# Substitutions at a nanobody interface with a dinitrogenase cofactor biosynthesis domain protein

The starting design is a 123-residue nanobody, modelled with CDR3 along a target strand and its CDR1, CDR2 and framework against nearby helices. The target is a dinitrogenase iron-molybdenum cofactor biosynthesis domain-containing protein from *Candidatus* Methanomassiliicoccus intestinalis.

Target sequence: MKLCVSAEDPELESLVAEEFGHADYFIIYDSETREWNAYPNEATISAEGSGIMAAEQVVKLGPEVVLTGFVGPHGKKILEDAGIKLVFDEDGTVRSSIDRWLKKQ

Starting nanobody: QVQLVESGGGLVQAGGSLRLSCAASGADLSDFFMTWFRQAPGKEREFVAAVGPDASDTTYLPSVKGRFTISRDNAKNTVYLQMSSLKPEDTAVYYCGGFPLGGEDYPVVEFYWGQGTQVTVSS

This is the structural model for those sequences.
């Protein structure tokens, strides 16, 4: 399963970013291989387009689920229309958010 | 080394059109997520448009939707921004940017930027 976590920094020990569209990175984690990459979110410097650009970026990265604090209405629609599951109110480290969610599956 | 070079900017009258180009060297853009951003004097850089590897997967800033078209030509390793119905508020330096999708590069995928091309729309 491929997961996306909004993150403040590019490591699994980074904190989950509260706001999806303003996260500095998106960490893409494969739960089967345990391989991961961090993708910078350059849209954080865009006051008007950040949620849209961020969501489209994540859609193209192809995760099945997004773990984040919250996402704005435009980003939410884009992610949901792409069939991506959204998990809100995540916090702590990226690793802990992933582990917590995977244990519930 | 990946390099992105923008061209096609210039001075144009309101209502006019320009086509920006972003030519790449050092990488094949066919699997890239490609973007255009712009920055007006004294403002933050803002998202304008994006295209994925599938040329039909496009996204636009609402204020430019219907006036601007992003496209790609993978044979020329080039991304375009066709701008029409230009307004003075579109005046900015336009930047091409992007990163590879599905890359196995770790730990951090690099976002590549061009150096920008000036677009000036006079009234």
């Amino acid at each position: 399963m491929k997961l996306c976590v909004s993150a403040e920094d590019p490591e699994l020990e980074s904190l989950v970013a509260e706001e999806f569209g303003h996260a500095d990175y998106f960490i893409i984690y494969d739960s089967e291989t345990r391989e991961w990459n961090a993708y910078p979110n350059e849209a954080t410097i865009s006051a008007e387009g950040s949620g849209i650009m961020a969501a489209e970026q994540v859609v193209k990265l192809g995760p099945e689920v997004v773990l984040t604090g919250f996402v704005g209405p435009h980003g939410k629609k884009i992610l949901e229309d792409a069939g991506i599951k959204l998990v809100f109110d995540e916090d702590g480290t990226v690793r802990s958010s992933i582990d917590r969610w995977l244990k519930k599956q | 080394q990946v390099q992105l070079v923008e061209s096609g900017g210039g001075l144009v009258q309101a209502g006019g059109s320009l086509r920006l180009s972003c030519a790449a060297s050092g990488a094949d853009l066919s699997d890239f997520f490609m973007t255009w951003f712009r920055q007006a004097p004294g403002k933050e850089r803002e998202f304008v448009a994006a295209v994925g590897p599938d040329a039909s997967d496009t996204t636009y800033l609402p204020s430019v939707k219907g006036r601007f078209t992003i496209s790609r030509d993978n044979a020329k390793n080039t991304v375009y921004l066709q701008m029409s119905s230009l307004k003075p508020e579109d005046t900015a330096v336009y930047y091409c940017g992007g990163f590879p999708l599905g890359g196995e590069d770790y730990p951090v995928v690099e976002f590549y930027w061009g150096q920008g091309t000036q677009v000036t729309v006079s009234s």

Numbering runs sequentially along each chain and follows no antibody scheme. Binder Pro107 and Val109 form main-chain hydrogen bonds with target Ala38. Binder Phe99 rests against target Tyr39 and Gln57, while binder Phe33 covers target Met53, Glu56, Gln57 and Lys60. All structures and binding effects described here are computed, not measured.

Each mutant is made from and compared with the current lead, initially the starting design. Substitutions always refer to the binder.

## Mutant 1

With Pro100→Ile, Tyr106→Gln and Phe111→Leu, the nanobody is predicted to bind worse. Originally, Pro100 grazes target Tyr39, Tyr106 skims target Trp36 and Asn37, and Phe111 lies against target Glu42. Losing a proline and two aromatic rings may loosen CDR3, but the mutant cannot be placed reliably. The starting design is kept.

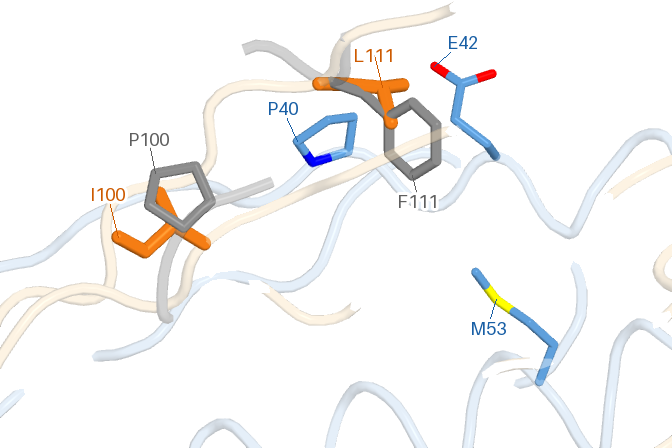
Phe111→Leu and Pro100→Ile are overlaid on the earlier pose near target Pro40, Glu42 and Met53, with old side chains gray, new ones orange and target residues blue. Dashes in these pictures mark polar contacts in a single prediction; the text follows the consensus of the predictions, so the two can differ.

## Mutant 2

With Leu101→Ile, Glu104→Lys and Pro107→Asn, the modelled interface improves greatly. Residue 101 leaves target Lys60 for Tyr39 and Leu61, a hydrophobic setting suited to isoleucine. Glu104 had brushed target Asn37, whereas Lys104 finds no consistent partner. Asn107 keeps the main-chain pairing with target Ala38, lies against Trp36, and adds hydrogen bonds to the Trp36 backbone and to Asn37.

Unlike proline, asparagine has backbone and side-chain hydrogen-bond donors, which plausibly suit an exposed strand, although its contribution is not isolated. Elsewhere, binder Phe33 trades target Met53, Glu56 and Gln57 for Glu42, to which binder Thr35 now hydrogen-bonds. All three substitutions pass into the current lead.

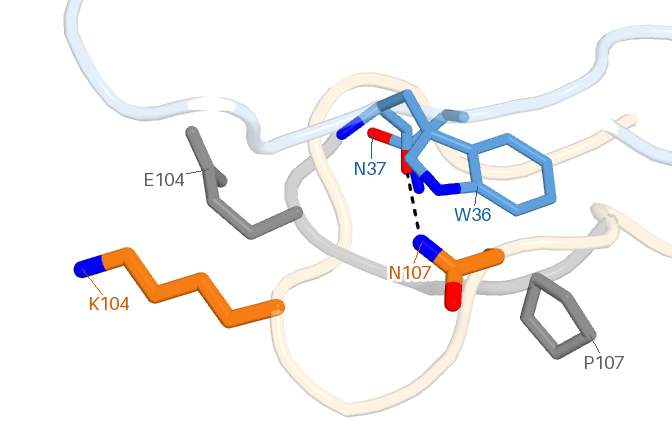
Pro107→Asn and Glu104→Lys are shown with target Trp36 and Asn37.

## Mutant 3

Asp57→Glu, Thr59→Asp and Phe111→His make predicted binding far worse. In the current lead, target Lys60 forms a salt bridge with Asp57 and a hydrogen bond with Thr59, while Phe111 covers target Pro40, Glu42 and Ile45. The mutant sits differently: Glu57 meets target Ile45 and Ser46, Asp59 bonds to target Thr44, and His111 reaches target His74, Lys77 and Ile78. Despite the added negative charge, neither acid engages Lys60.

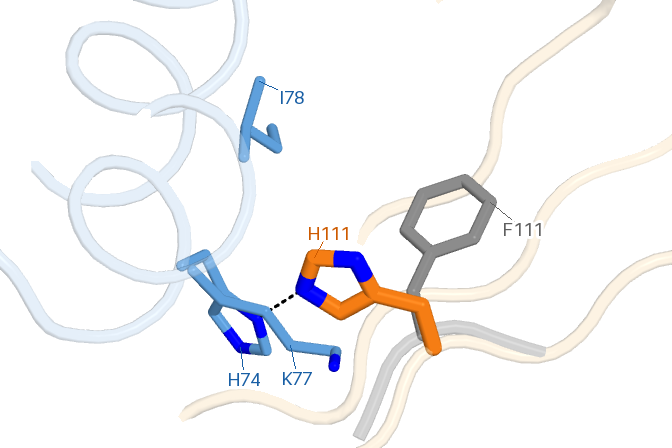
Phe111→His appears with target His74, Lys77 and Ile78, the old binder superposed on the new pose.

## Mutant 4

Combining Ile101→Met, Val109→His and Phe111→Tyr causes the modelled interface to deteriorate sharply. Ile101 had touched target Tyr39 and Leu61, Val109 the target stretch from Asn37 to Pro40, and Phe111 the patch around target Ile45. More polar groups may suit these surfaces poorly, though no dependable binding geometry emerges.

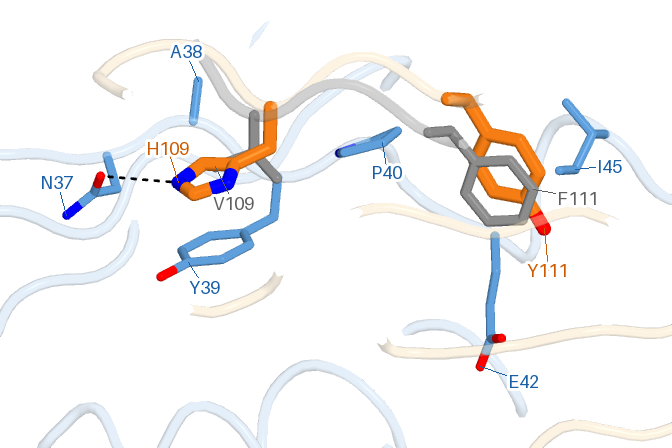
Val109→His and Phe111→Tyr are shown with target Asn37 to Pro40, Glu42 and Ile45.

## Mutant 5

The mutant carrying Thr35→Tyr, Gly102→Lys and Phe111→Trp is predicted to bind much worse. In the current lead, Thr35 hydrogen-bonds to target Glu42, and the Gly102 backbone to target Tyr39. Every replacement is larger, so crowding is plausible, but the new contacts are unresolved.

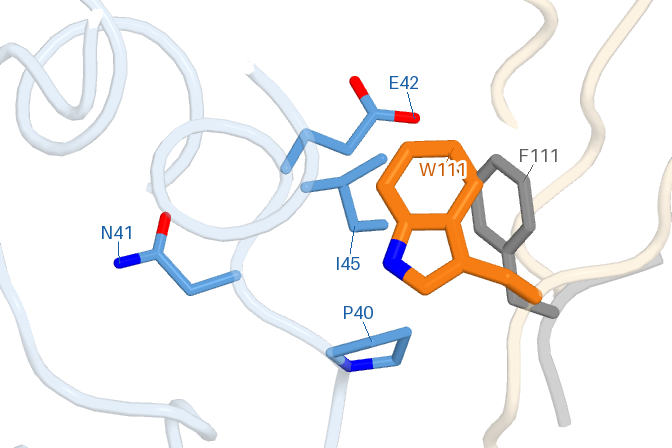
Phe111→Trp is overlaid on the earlier pose beside target Pro40, Asn41, Glu42 and Ile45.

## Mutant 6

After Phe33→Thr, Pro100→Leu and Val109→Ile, the modelled interface deteriorates severely. The ring that met target Glu42 and Lys60 is removed, as is the proline near target Tyr39, and residue 109 grows beside the target strand. With the mutant's placement uncertain, the contacts do not identify a cause.

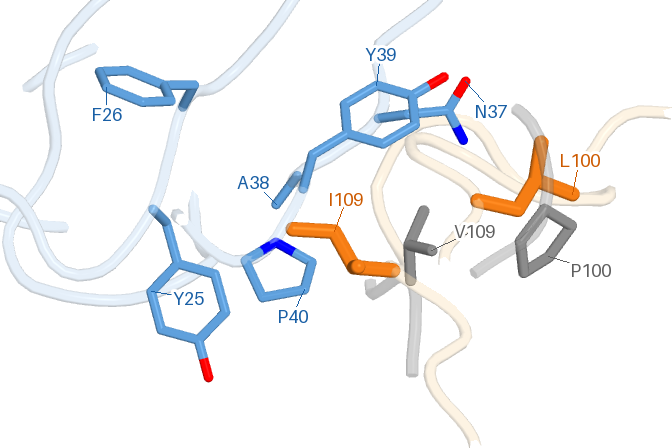
Val109→Ile and Pro100→Leu are set in the earlier pose with target Tyr25, Phe26 and Asn37 to Pro40.

## Mutant 7

Thr35→His, Phe99→Tyr and Gly103→Val yield a nanobody predicted to bind better. Tyr99 lies against target Tyr39 and Glu42, as phenylalanine did, and adds hydrogen bonds to Glu42 and Gln57. His35 preserves the hydrogen bond to target Glu42, and Val103 the backbone bond to target Asn37.

A hydroxyl that satisfies polar neighbours without sacrificing ring packing is a plausible explanation, though it is not tested alone. The gain comes despite lost contacts between binder Phe33, Phe47 and Ile101 and target Glu42, Ser46 and Leu61, respectively. This mutant becomes the current lead.

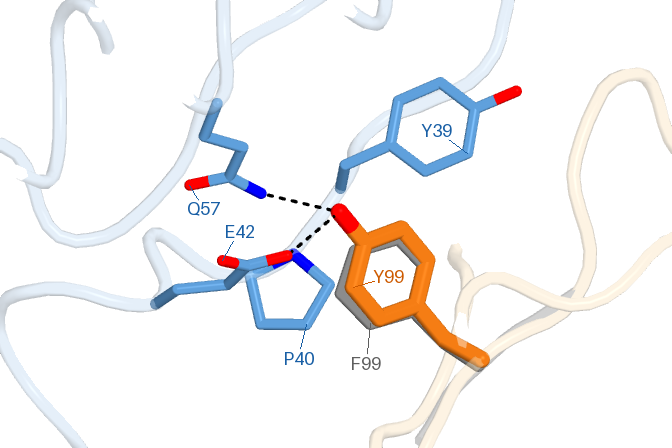
Phe99→Tyr is shown among target Tyr39, Pro40, Glu42 and Gln57.

## Mutant 8

With Ile101→Met, Val109→Leu and Phe111→Trp, predicted binding is far worse. Together, the replaced residues had covered target Tyr39, Pro40 and Ile45. Their replacements remain hydrophobic yet give no reliable complex, suggesting that shape and size also matter.

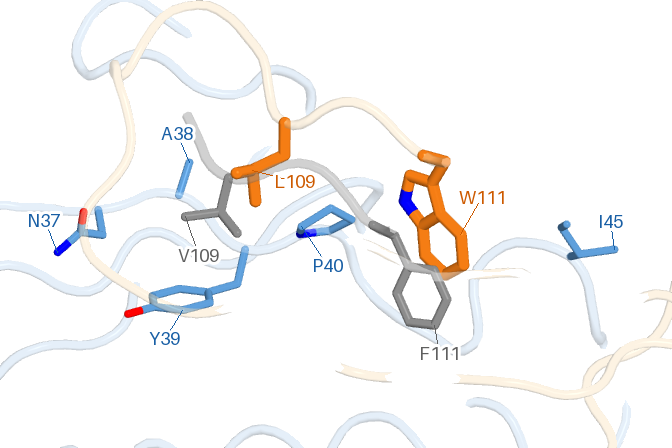
Val109→Leu and Phe111→Trp appear alongside target Asn37 to Pro40 and Ile45.

## Mutant 9

Introducing Val103→Ala, Asn107→Pro and Val109→Leu makes the modelled interface deteriorate markedly. All three positions had made backbone hydrogen bonds with target Asn37 or Ala38. Restoring proline removes a donor, and losing β-branched valines may disfavor an extended loop, although the mutant's orientation is too uncertain to confirm this.

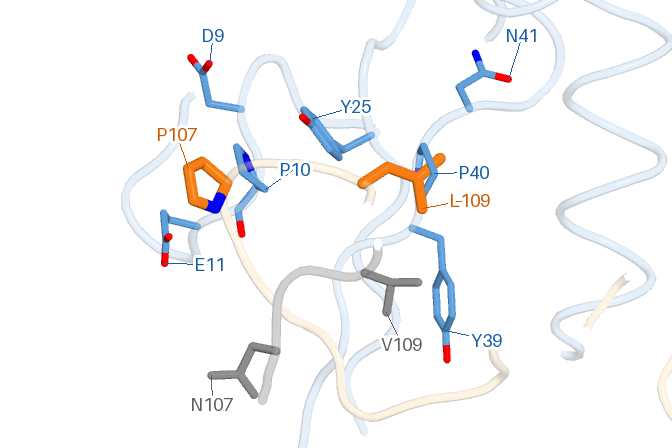
Val109→Leu and Asn107→Pro are overlaid on the earlier pose near target Pro10, Tyr25, Tyr39 and Pro40.

## Mutant 10

A nanobody with Tyr99→Leu, Ile101→Leu and Asn107→Ala is predicted to bind far worse. No convincing arrangement is found. Leucine cannot reproduce the Tyr99 hydroxyl's bonds to target Glu42 and Gln57, and alanine offers target Trp36 less surface, so both losses may contribute.

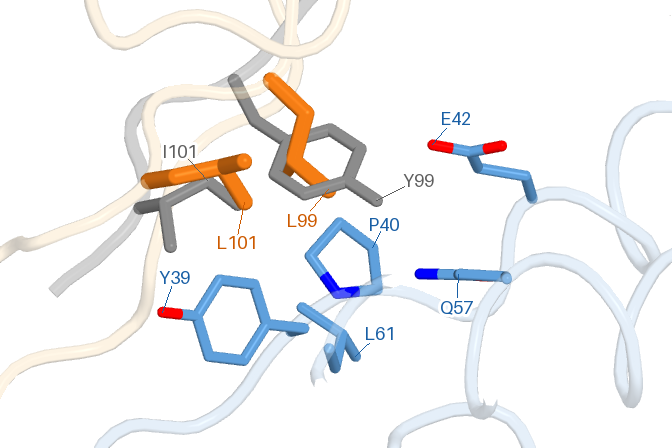
Tyr99→Leu and Ile101→Leu are shown with target Tyr39, Pro40, Glu42, Gln57 and Leu61.

## Mutant 11

Under His35→Thr, Asn107→Ala and Val108→Leu, the modelled interface deteriorates greatly. The old residues touched target Glu42, Trp36 and Pro10, respectively, and new partners cannot be assigned. Because Thr35 bonded to Glu42 in an earlier lead, the CDR3 substitutions are the likelier cause.

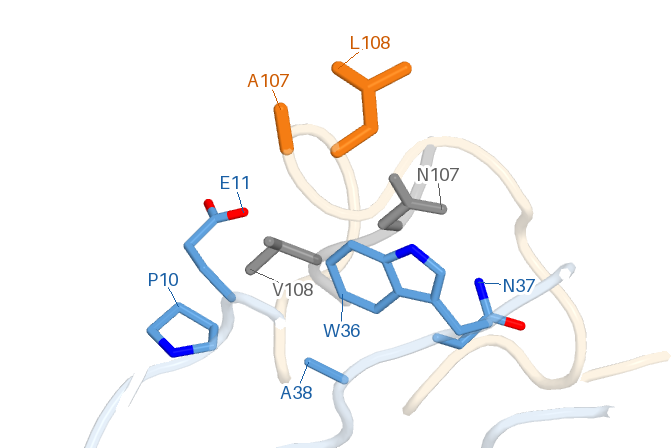
Asn107→Ala and Val108→Leu are set in the earlier pose with target Pro10, Glu11 and Trp36 to Ala38.

## Mutant 12

Thr59→Arg, Tyr99→Lys and Val103→Thr leave predicted binding much worse. Arginine puts positive charge where threonine bonded to target Lys60, and lysine removes the ring beside target Tyr39. Val103 had bonded to target Asn37 through its backbone. Repulsion and lost packing are possible causes, but the complex is poorly defined.

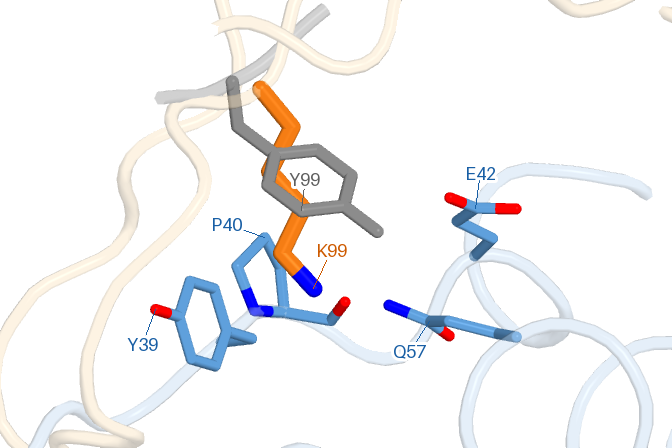
Tyr99→Lys is overlaid on the earlier pose among target Tyr39, Pro40, Glu42 and Gln57.

## Mutant 13

The combination of Phe33→Ser, Thr59→Gln and Tyr106→Phe is predicted to bind far worse. Phe33 and Thr59 both engaged target Lys60, whereas Tyr106 bonded to target Asn37 through backbone atoms that phenylalanine retains. This points tentatively to disruption around Lys60, without a trustworthy pose to check.

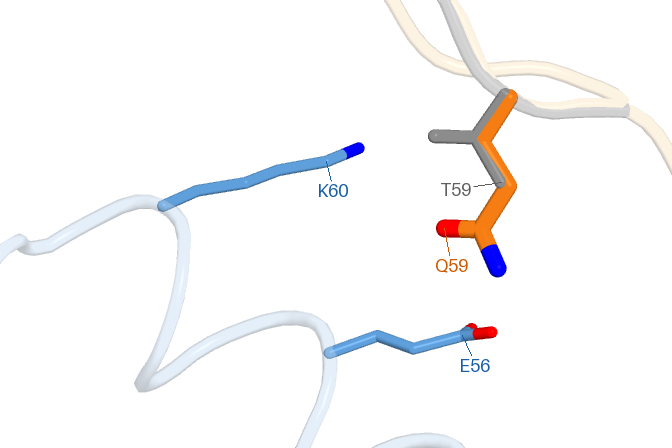
Thr59→Gln is drawn in the earlier pose beside target Glu56 and Lys60.

## Mutant 14

With Ala50→Lys, Ile101→Leu and Phe111→Trp, the modelled interface deteriorates steeply. Ala50 just reached target Lys60, so lysine may be repelled there. The other substitutions could disturb packing against target Tyr39, Pro40 and Ile45, though the mutant's own contacts remain unclear.

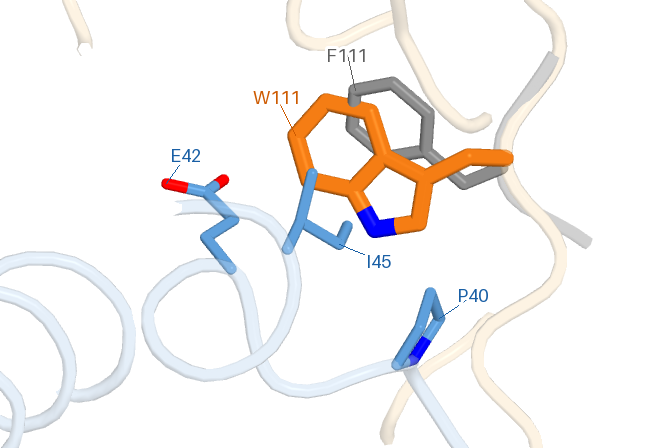
Phe111→Trp is superposed on the earlier pose with target Pro40, Glu42 and Ile45.

## Mutant 15

Pro100→Asn, Val103→Gln and Asn107→Trp together give far worse predicted binding. Pro100 lightly touched target Tyr39, while Val103 and Asn107 bonded to the target strand. Tryptophan may be too large for the site beside target Trp36, or the loop may change shape. No reliable model distinguishes these possibilities.

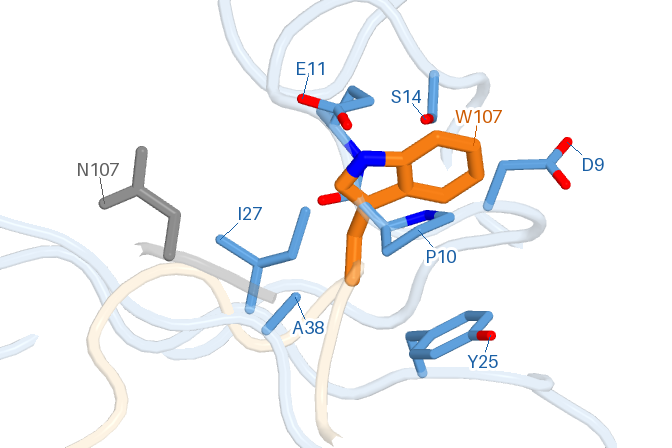
Asn107→Trp is overlaid on the earlier pose near target Pro10, Tyr25, Ile27 and Ala38.

## Mutant 16

Following Phe33→Leu, Asp57→Pro and Val109→Tyr, the modelled interface deteriorates drastically. Phe33 and Asp57 had rested against target Lys60, and Val109 against target Tyr39 and Pro40. A bulky tyrosine could obstruct the adjacent backbone pairing, but the mutant settles into no clear position.

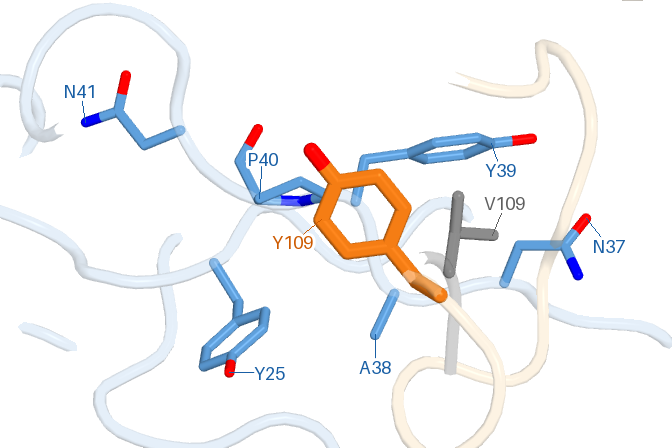
Val109→Tyr is set in the earlier pose with target Tyr25 and Asn37 to Asn41.

## Mutant 17

Bearing Phe33→Arg, Thr59→Ile and Phe111→Tyr, the nanobody is predicted to bind much worse. Arginine brings like charge toward target Lys60, isoleucine lacks threonine's hydroxyl for bonding to that lysine, and tyrosine adds polarity near target Pro40 and Ile45. Any of these may contribute, as the mutant cannot be positioned with confidence.

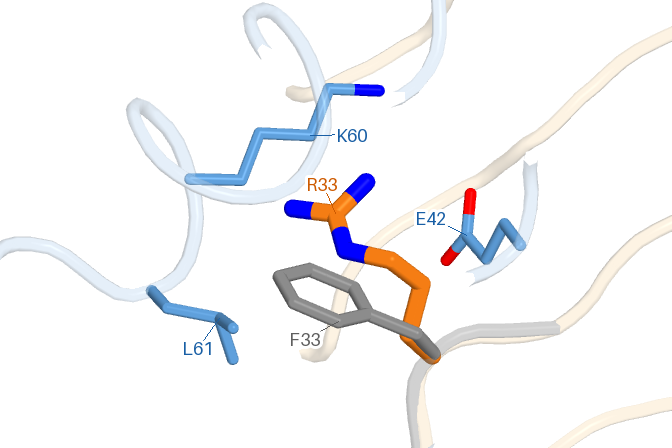
Phe33→Arg is overlaid on the earlier pose beside target Glu42, Lys60 and Leu61.

## The final design and what the target favors

The best design is mutant 7, which is predicted to bind far better than the start and has a confidently modelled interface. It carries Thr35→His, Phe99→Tyr, Leu101→Ile, Gly103→Val, Glu104→Lys and Pro107→Asn.

Final sequence: QVQLVESGGGLVQAGGSLRLSCAASGADLSDFFMHWFRQAPGKEREFVAAVGPDASDTTYLPSVKGRFTISRDNAKNTVYLQMSSLKPEDTAVYYCGGYPIGVKDYNVVEFYWGQGTQVTVSS

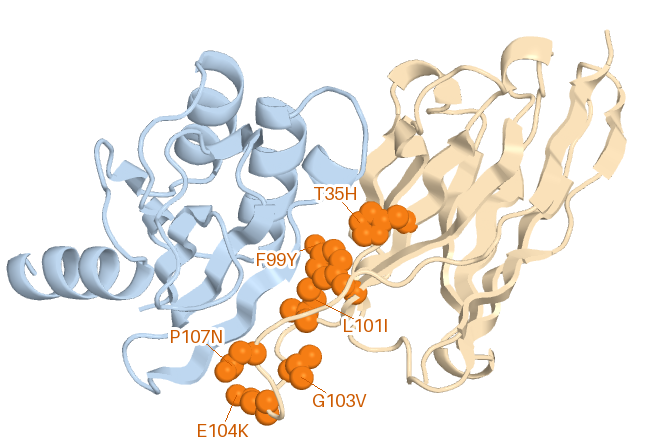
The final complex shows the target in pale blue and the binder in pale orange, with substituted side chains as orange spheres.

The predictions favor a CDR3 whose backbone hydrogen-bonds along target Asn37 to Tyr39. Modestly sized side chains accompany this pairing: Asn107 against target Trp36, Val108 against target Pro10, and the β-branched Ile101 and Val109 against target Tyr39. In the final model, Lys104 also forms a salt bridge with target Glu35.

Beside the strand, the models favor hydrogen-bonding rings, His35 and Tyr99, around target Glu42, and a nonpolar ring, Phe111, over target Pro40 and Ile45. Target Lys60 is met by the binder's aromatic Phe33, acidic Asp57 and hydroxyl-bearing Thr59.

The predictions disfavor combinations that enlarge binder Val109, replace Phe111 or Phe33, remove the ring at position 99, or bring positive charge near target Lys60. Because substitutions always come in groups, these preferences are inferred rather than individually established, with the most repeated support for keeping Val109 and Phe111.